# An antibody Fv against very short patch repair endonuclease

The binder covered a patch of helix, strand and loop on the target, the bacterial very short patch repair endonuclease. On this surface, acidic and basic side chains lay alongside nonpolar ones. All structures came from modelling, and all binding effects were predicted from them rather than measured.

Target: MADKFCPEKRSQIMANIKGRNTAPERLVKSCLRRLKRKYRSNVQTLEGKPDILLVEQKKLIFVHGCFWHGHNGCQRATRPKTNREFWEKKITGNIERDKRCIRSLRQDGWSVLVVWQCQTKDINLLQKRLSRFIMR

Starting Fv: VH: EVQLVQSGAEVKKPGSSVKVSCKASGGSVIYSGLSWVRQAPGQGLEWMGVIPLSGRITNYAQKFQGRVTITADESTSTAYMELSSLRSEDTAVYYCARRVLLPNGRKSYYWGQGTLVTVSS VL: NFMLTQPHSVSESPGKTVTISCTRSSGSIGDDWVQWYQQRPGSAPTTVIYEDSYRASGVPDRFSGSIDSSSNSASLTISGLKTEDEADYYCQSFDSILRSRVFGGGTKLTVL

Predicted starting complex, target first:
């Protein structure tokens, strides 16, 4: 017990490591439910494993953590000072993988939205962003 | 092992329509892009369109806009390409092609055997 | 709207190296991925290179794809040329404005 995180902190760490059903992802899902839109989570059969499939619209949503996926110009994406080479290589690799996956999906005819962690802070703006994507 | 099996050759009159099928086996066709490509005799490859088989959003080449319809039936793992208002220059071999993401992160590409459509009076 | 220009034919001896070019007429070759296809006579095409430089599953290491921004072109290079490599080769890219795939005219490779 002394060498372990408390239950709350451990749960947060595990959720972030998994990269599934994160707090930003839950906010997006909440907005979709308020918009009365059917969705599937964790679409493992598609490239990049999109977080959300809008079932009736046949549209895809990725919900990206700003740090992990390297959100350009975002305070949450500041690189750590320690282990700089490791983290720069890791984040750059994630950015390139994300770009390739999204390009591939779009070339296959999918509509794809990326929602960044920082874009989930204001639920009204998030809902507006989602509504525009759904309608277009 | 993924295979794409297309419907048989067809002979059509000008002004009619043709509907070519492409059945996938050995893998899921949902959420995968499937393209249609044709090749006139002695000519190169020409892209016609792509569909994610479970979706309704398709991209067609401008040349075929208004004459081509690409659809899919998830329950039978079959895609269809219908070309209307046929002309003699539509005589070609029509191919379906699909990309599959492998567990190791590499991609594998599959092509159907081709369907000859002959348009003659 | 762009075109992809390939040489009509190339030839080379077994064991040697051949390079097939694919030049984009407008815009940048680097804007979208280039794919390469092989078509043996009487057969359906097969994909040999995807996303500029990745080999499709089952394609030997002697096939490679590359991009040259200065000449606005892509290249397919086949080293250790074998008689079985005799085929037509097509490049293909994507026009993100028209949301359409564009094929090159094809190159007939003859292995002497």
């Amino acid at each position: 017990m002394a060498d372990k995180f408390c239950p709350e902190k451990r749960s947060q760490i595990m959720a972030n490591i998994k990269g599934r059903n994160t707090a930003p992802e839950r906010l997006v899902k909440s907005c979709l439910r308020r918009l009365k839109r059917k969705y599937r989570s964790n679409v493992q059969t598609l490239e990049g494993k999109p977080d959300i499939l809008l079932v009736e619209q046949k549209k895809l949503i990725f919900v990206h953590g700003c740090f992990w996926h390297g959100h350009n110009g975002c305070q949450r994406a500041t690189r750590p000072k320690t282990n700089r080479e490791f983290w720069e290589k890791k984040i750059t690799g994630n950015i390139e993988r994300d770009k390739r996956c999204i390009r591939s999906l779009r070339q296959d005819g999918w509509s794809v939205l990326v929602v960044w962690q920082c874009q989930t802070k204001d639920i009204n703006l998030l809902q507006k962003r989602l509504s525009r994507f759904i309608m277009r | 092992e993924v295979q794409l099996v297309q419907s048989g050759a067809e002979v059509k009159k000008p002004g009619s329509s043709v509907k070519v099928s492409c059945k996938a086996s050995g893998g899921s066709v949902i959420y995968s892009g499937l393209s249609w490509v044709r090749q006139a005799p002695g000519q190169g490859l020409e892209w016609m369109g792509v569909i994610p088989l479970s979706g309704r959003i398709t991209n067609y080449a401008q040349k075929f806009q208004g004459r081509v319809t690409i659809t899919a039936d998830e329950s039978t793992s079959t895609a269809y390409m219908e070309l209307s208002s046929l002309r003699s220059e539509d005589t070609a071999v029509y191919y379906c092609a699909r990309r599959v993401l492998l567990p190791n992160g590499r991609k594998s590409y599959y092509w159907g055997q081709g369907t000859l459509v002959t348009v003659s009076s | 709207n762009f075109m992809l220009t390939q040489p009509h034919s190339v030839s080379e001896s077994p064991g040697k190296t051949v390079t097939i070019s694919c030049t984009r007429s407008s815009g940048s070759i680097g804007d979208d991925w280039v794919q390469w296809y092989q078509q043996r006579p009487g057969s359906a095409p097969t994909t040999v290179i995807y996303e500029d430089s990745y080999r499709a599953s089952g394609v030997p290491d002697r096939f490679s794809g590359s991009i040259d921004s200065s000449s606005n072109s892509a290249s397919l290079t086949i080293s250790g040329l074998k008689t079985e490599d005799e085929a037509d080769y097509y490049c293909q890219s994507f026009d993100s404005i028209l949301r359409s795939r564009v094929f090159g005219g094809g190159t007939k490779l003859t292995v002497l």

Residues were numbered sequentially along each chain, without an antibody numbering scheme. Each round compared a mutation with the baseline, the best design up to that point.

## 1. Light-chain p.Asp32Glu

This CDR-L1 mutation was predicted to be neutral, and the baseline stayed unchanged. Light-chain Asp32 had only grazed target Arg103 and Gln107. Glutamate, with the same charge and an extra methylene, reached Gln107 to form a hydrogen bond, but that brought no clear benefit.

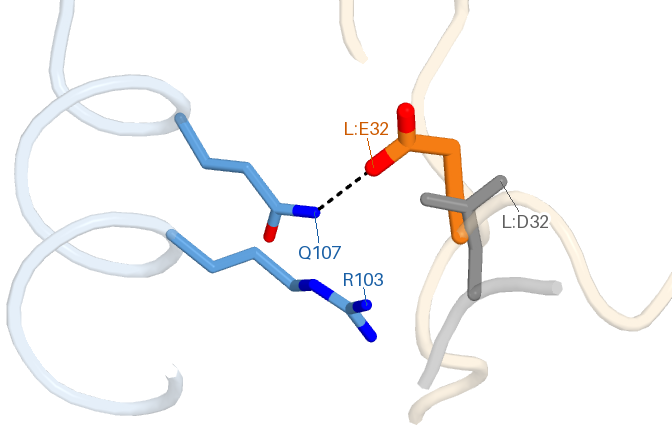
Light-chain p.Asp32Glu, with the old side chain in gray, the new one in orange, and target Arg103 and Gln107 in blue. In every panel, a dashed line is a polar contact in that particular model; the discussion ignores those that don't recur across predictions.

## 2. Light-chain p.Glu51Gln

Replacing this CDR-L2 acid with its amide was predicted to be highly damaging. Light-chain Glu51 had formed a salt bridge with target Arg100, despite lying near the like-charged target Glu47. The variant could not be placed reliably, so its contacts were unknown. The attraction to Arg100 may have outweighed any repulsion from Glu47.

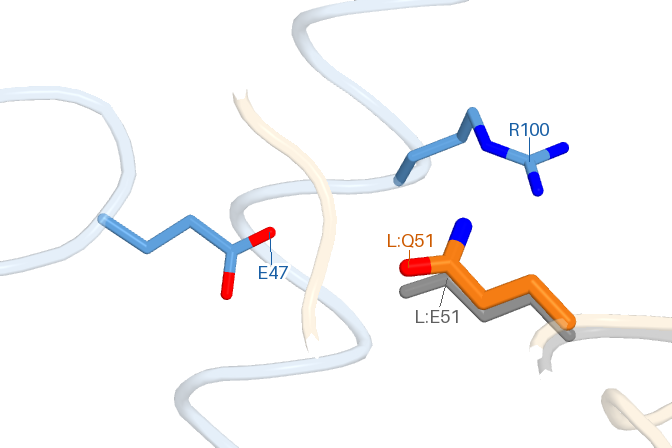
Light-chain p.Glu51Gln laid onto the baseline pose, with target Glu47 and Arg100.

## 3. Heavy-chain p.Lys107Tyr

Tyrosine at this CDR-H3 position was predicted to be tolerated, but was not retained. Heavy-chain Lys107 had formed a salt bridge with target Glu47; tyrosine instead rested against Glu47 and hydrogen-bonded to it and to target Ser104. Elsewhere, salt bridges from heavy-chain Arg99 to Glu47 and from light-chain Arg101 to target Asp108 disappeared, while the heavy-chain Gly33 backbone bonded to Asp108. Gains and losses apparently balanced.

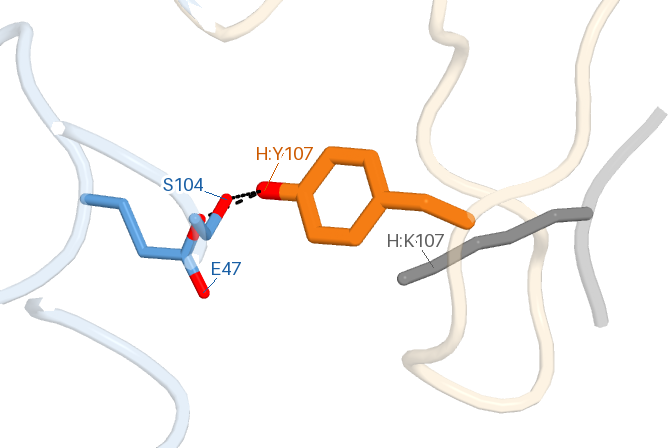
Heavy-chain p.Lys107Tyr with target Glu47 and Ser104, the old binder laid onto the new pose.

## 4. Heavy-chain p.Arg99Glu

This charge reversal in CDR-H3 was expected to hurt severely. Heavy-chain Arg99 had made salt bridges with target Glu47 and Asp108 and a hydrogen bond to target Ser104. Modelling gave no dependable arrangement for the variant, but an acid facing those acids would plausibly turn attraction into repulsion.

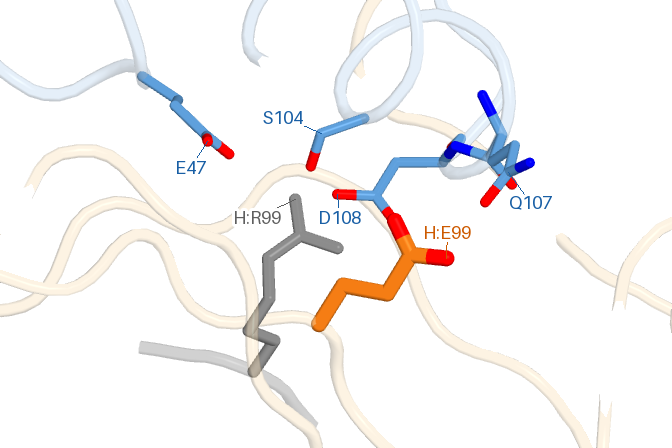
Heavy-chain p.Arg99Glu laid onto the baseline pose, with target Glu47, Ser104, Gln107 and Asp108.

## 5. Heavy-chain p.Arg99Gln

An uncharged amide at the same position was predicted to be harmful. Glutamine lost the arginine's salt bridges and hydrogen bond and merely brushed target Asp108. Heavy-chain Arg106 also came up against the like-charged target Arg100. The penalty was smaller than with glutamate, consistent with a site that preferred positive charge and disfavored negative charge most.

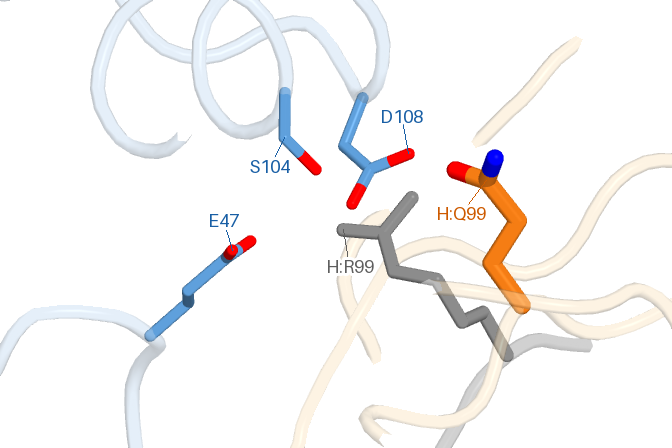
Heavy-chain p.Arg99Gln with target Glu47, Ser104 and Asp108.

## 6. Heavy-chain p.Lys107Phe

This mutation was predicted to be deleterious. Phenylalanine leaned on target Ser104 but offered nothing in place of the lysine's salt bridge to target Glu47. The neighboring salt bridges lost in round 3 were lost here too. Since tyrosine differs only by a hydroxyl, its hydrogen bonds probably explained why that ring had fared better.

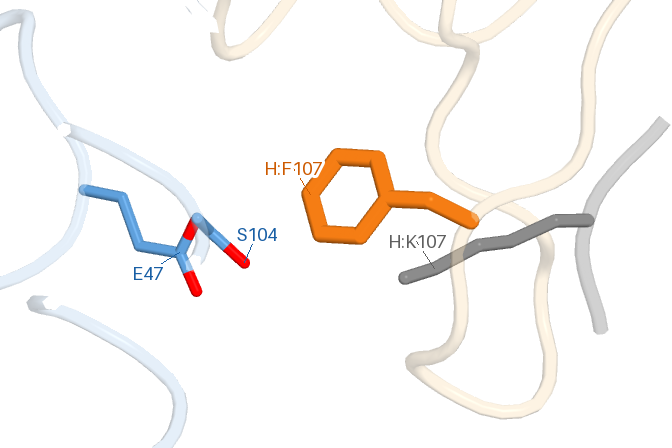
Heavy-chain p.Lys107Phe with target Glu47 and Ser104, the old binder laid onto the new pose.

## 7. Heavy-chain p.Gly33His

Adding a side chain here in CDR-H1 was predicted to be harmless, with no gain over the baseline. Glycine had scarcely reached target Asp108, whereas histidine hydrogen-bonded to it. The pose shifted, bringing heavy-chain Ile57 against target Trp110 and breaking the hydrogen bond between heavy-chain Arg99 and target Ser104. The trade seemed even, and glycine stayed.

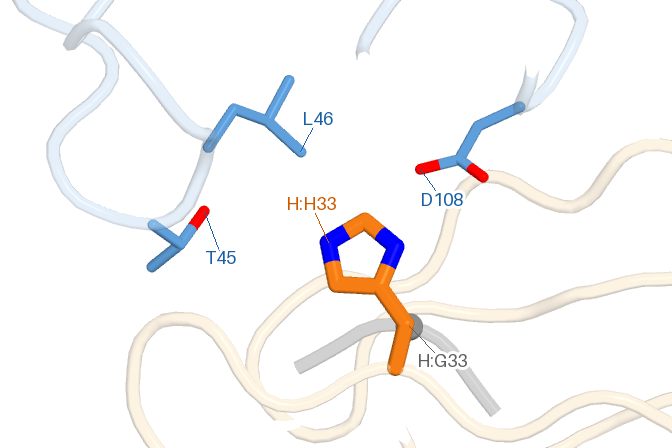
Heavy-chain p.Gly33His with target Thr45, Leu46 and Asp108, the old binder laid onto the new pose.

## 8. Heavy-chain p.Lys107Ile

Isoleucine was predicted to be severely deleterious. No trustworthy complex emerged, leaving only chemistry as a guide: a branched hydrocarbon cannot reproduce the lysine's salt bridge to target Glu47. Together, the variants at this position suggested a need for a long side chain with a hydrogen-bond donor at its tip.

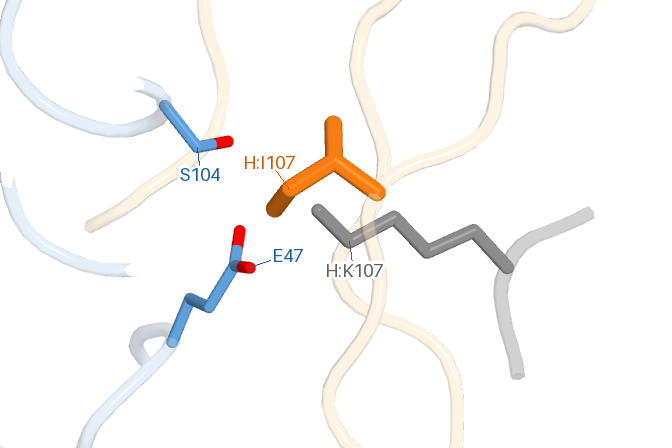
Heavy-chain p.Lys107Ile laid onto the baseline pose, with target Glu47 and Ser104.

## 9. Light-chain p.Glu51Asp

Shortening this CDR-L2 acid was expected to hurt. Glutamate had paired with target Arg100, and the variant's placement was too uncertain to show whether aspartate did. Taken with round 2, the result suggested that both charge and reach mattered.

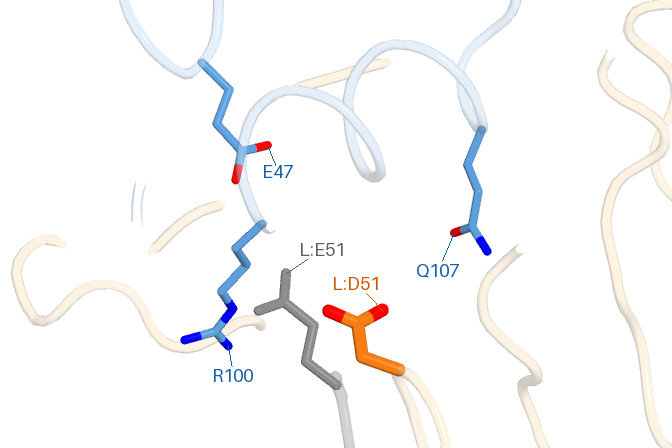
Light-chain p.Glu51Asp with target Glu47, Arg100 and Gln107.

## 10. Heavy-chain p.Gly55Leu

This CDR-H2 mutation was predicted to be beneficial and entered the baseline. Glycine had made no lasting contact, but leucine nestled against target Leu46 and Trp110, probably helping by burying nonpolar surface.

The pose shifted as well. Heavy-chain Pro52 moved from Trp110 to Leu46, and heavy-chain Ser54 hydrogen-bonded to the backbone of target Thr45. Heavy-chain Arg99 gave up its bonds to target Glu47 and Ser104 but kept its salt bridge to Asp108.

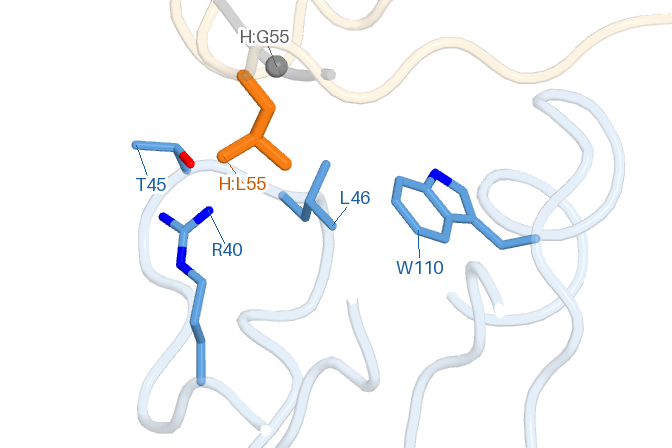
Heavy-chain p.Gly55Leu with target Arg40, Thr45, Leu46 and Trp110, the old binder laid onto the new pose.

## 11. Heavy-chain p.Leu101Arg

Against the new baseline, this CDR-H3 mutation was predicted to be damaging. Leucine had lain against target Glu47; arginine hardly met that residue and formed no salt bridge, despite its opposite charge. Light-chain Tyr54 gained a hydrogen bond to target Arg100, but CDR-H2 lost packing contacts with target Leu46, Val55 and Asp108. Fit apparently counted for more here than charge.

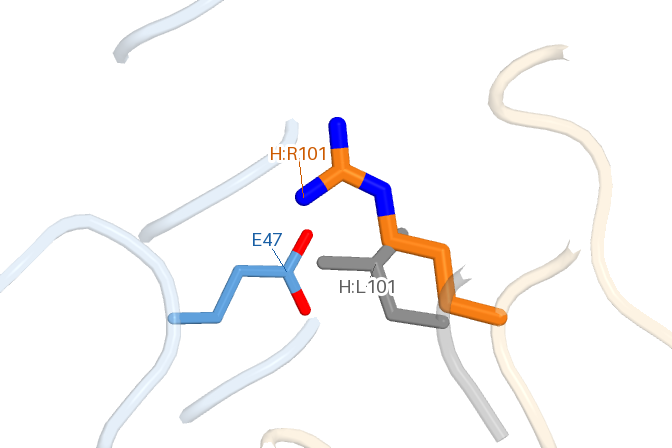
Heavy-chain p.Leu101Arg with target Glu47.

## 12. Light-chain p.Arg99Tyr

An aromatic ring at this CDR-L3 position was predicted to be harmful. Light-chain Arg99 had hydrogen-bonded to target Ser111 and to the backbone at target Lys58 and Gly109. Tyrosine only sat against Gly109, and some heavy-chain contacts with target Thr45 and Asp108 were lost too. Its hydroxyl probably could not replace the spread of donors on arginine.

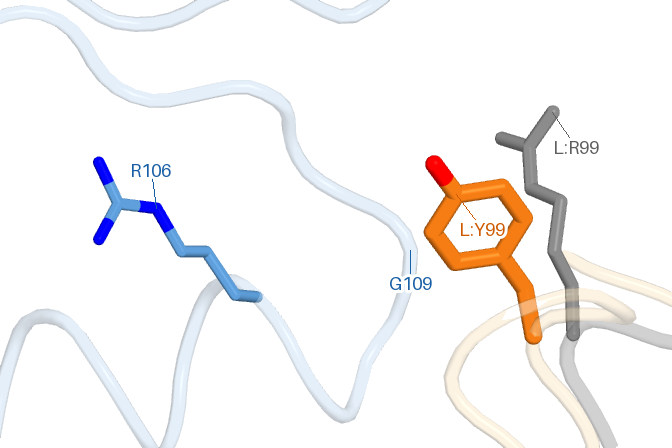
Light-chain p.Arg99Tyr with target Arg106 and Gly109, the old binder laid onto the new pose.

## 13. Light-chain p.Asp32Glu

Made on the baseline carrying heavy-chain Leu55, this mutation was predicted to be advantageous and was kept. Aspartate had only skimmed target Arg103, whereas glutamate formed a salt bridge with target Arg106. Light-chain Gln92 also gained a hydrogen bond to target Gln107, although heavy-chain Ile57 lost some packing and light-chain Arg99 approached the like-charged target Lys59.

The same mutation had been neutral in round 1. The shift in pose that came with Leu55 may have put Arg106 within reach.

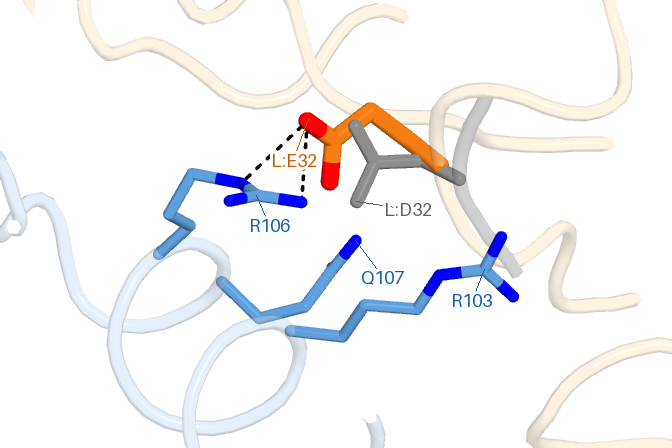
Light-chain p.Asp32Glu with target Arg103, Arg106 and Gln107.

## 14. Light-chain p.Glu51Arg

Reversing this charge was predicted to be very harmful. Arginine still touched target Arg100, but the glutamate's salt bridge gave way to adjacent positive charges, a likely source of the penalty. The hydrogen bond from light-chain Gln92 to target Gln107 also vanished.

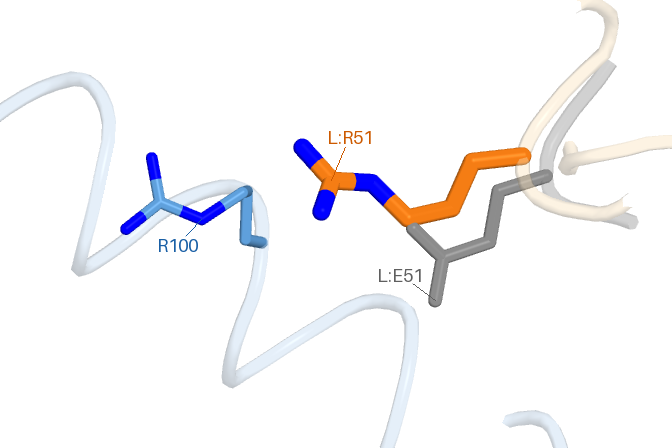
Light-chain p.Glu51Arg with target Arg100.

## 15. Heavy-chain p.Tyr31Ile

This CDR-H1 mutation was expected to hurt greatly. Tyrosine had spread across target Thr45, Leu46 and Glu47, while isoleucine made only glancing contact with Thr45. Polar links from heavy-chain Ser54 and light-chain Glu32 and Gln92 to the target were lost too. The broad ring may therefore have helped to seat both chains.

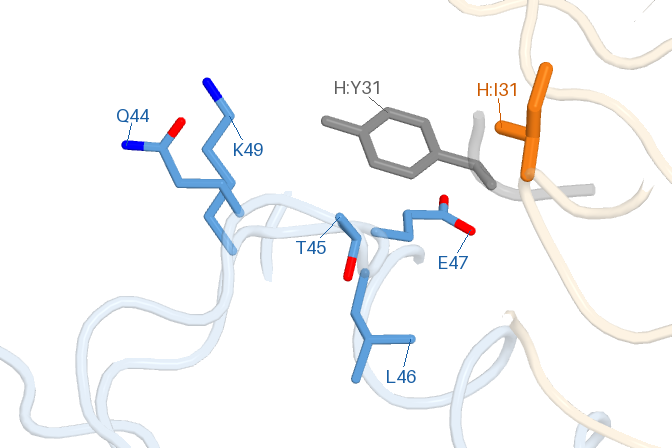
Heavy-chain p.Tyr31Ile with target Gln44, Thr45, Leu46, Glu47 and Lys49.

## 16. Light-chain p.Phe94Val

A smaller side chain here in CDR-L3 was predicted to be helpful and was carried forward. Phenylalanine had contacted target Arg106, Gln107 and Gly109; valine kept Arg106 and Gln107. New hydrogen bonds ran from the backbones of heavy-chain Tyr31 and light-chain Asp31 to target Thr45 and Arg103, respectively. Light-chain Arg99 exchanged its hydrogen bond to target Ser111 for packing, and light-chain Trp33 left target Ser104. Less bulk may have let the surrounding loops settle more favorably.

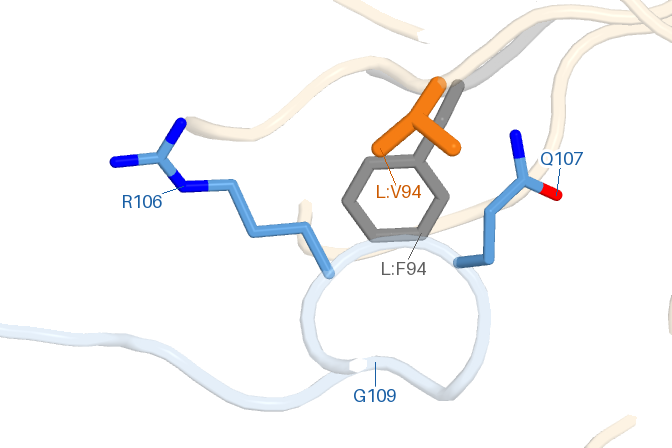
Light-chain p.Phe94Val with target Arg106, Gln107 and Gly109.

## What the predictions favored

The best design combined heavy-chain p.Gly55Leu with light-chain p.Asp32Glu and p.Phe94Val. It was predicted to be far better than the start, and its interface was modelled with confidence.

Best Fv: VH: EVQLVQSGAEVKKPGSSVKVSCKASGGSVIYSGLSWVRQAPGQGLEWMGVIPLSLRITNYAQKFQGRVTITADESTSTAYMELSSLRSEDTAVYYCARRVLLPNGRKSYYWGQGTLVTVSS VL: NFMLTQPHSVSESPGKTVTISCTRSSGSIGDEWVQWYQQRPGSAPTTVIYEDSYRASGVPDRFSGSIDSSSNSASLTISGLKTEDEADYYCQSVDSILRSRVFGGGTKLTVL

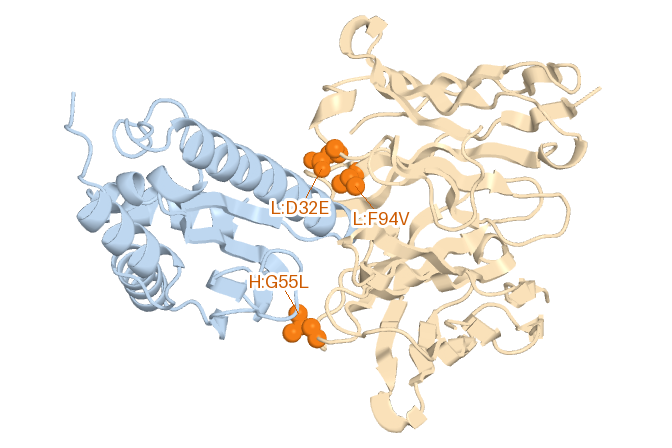
The whole final complex, with the target in pale blue, the binder in pale orange, and side chains that differ from the start as orange spheres.

On the heavy chain, the predictions favored a broad aromatic ring at position 31 over target Thr45 to Glu47, and leucine at 55 against target Leu46 and Trp110. Target Asp108 was best met by heavy-chain Arg99. Target Glu47 suited a long hydrogen-bond donor, lysine or tyrosine, at heavy-chain 107, with heavy-chain Leu101 preferred to arginine nearby.

On the light chain, they favored glutamate at 32, reaching target Arg106 once heavy-chain Leu55 was present. Light-chain Glu51 outranked every replacement tried, although its earlier salt bridge to target Arg100 was not evident in the final model. In CDR-L3, compact Val94 suited the target helix, and Arg99 supplied donors to the target backbone.

The changes to avoid, according to the predictions, were removing or reversing the charge at heavy-chain 99 or light-chain 51, shortening light-chain Glu51, placing a purely nonpolar side chain at heavy-chain 107, and giving up the ring of heavy-chain Tyr31 or the hydrogen bonds of light-chain Arg99.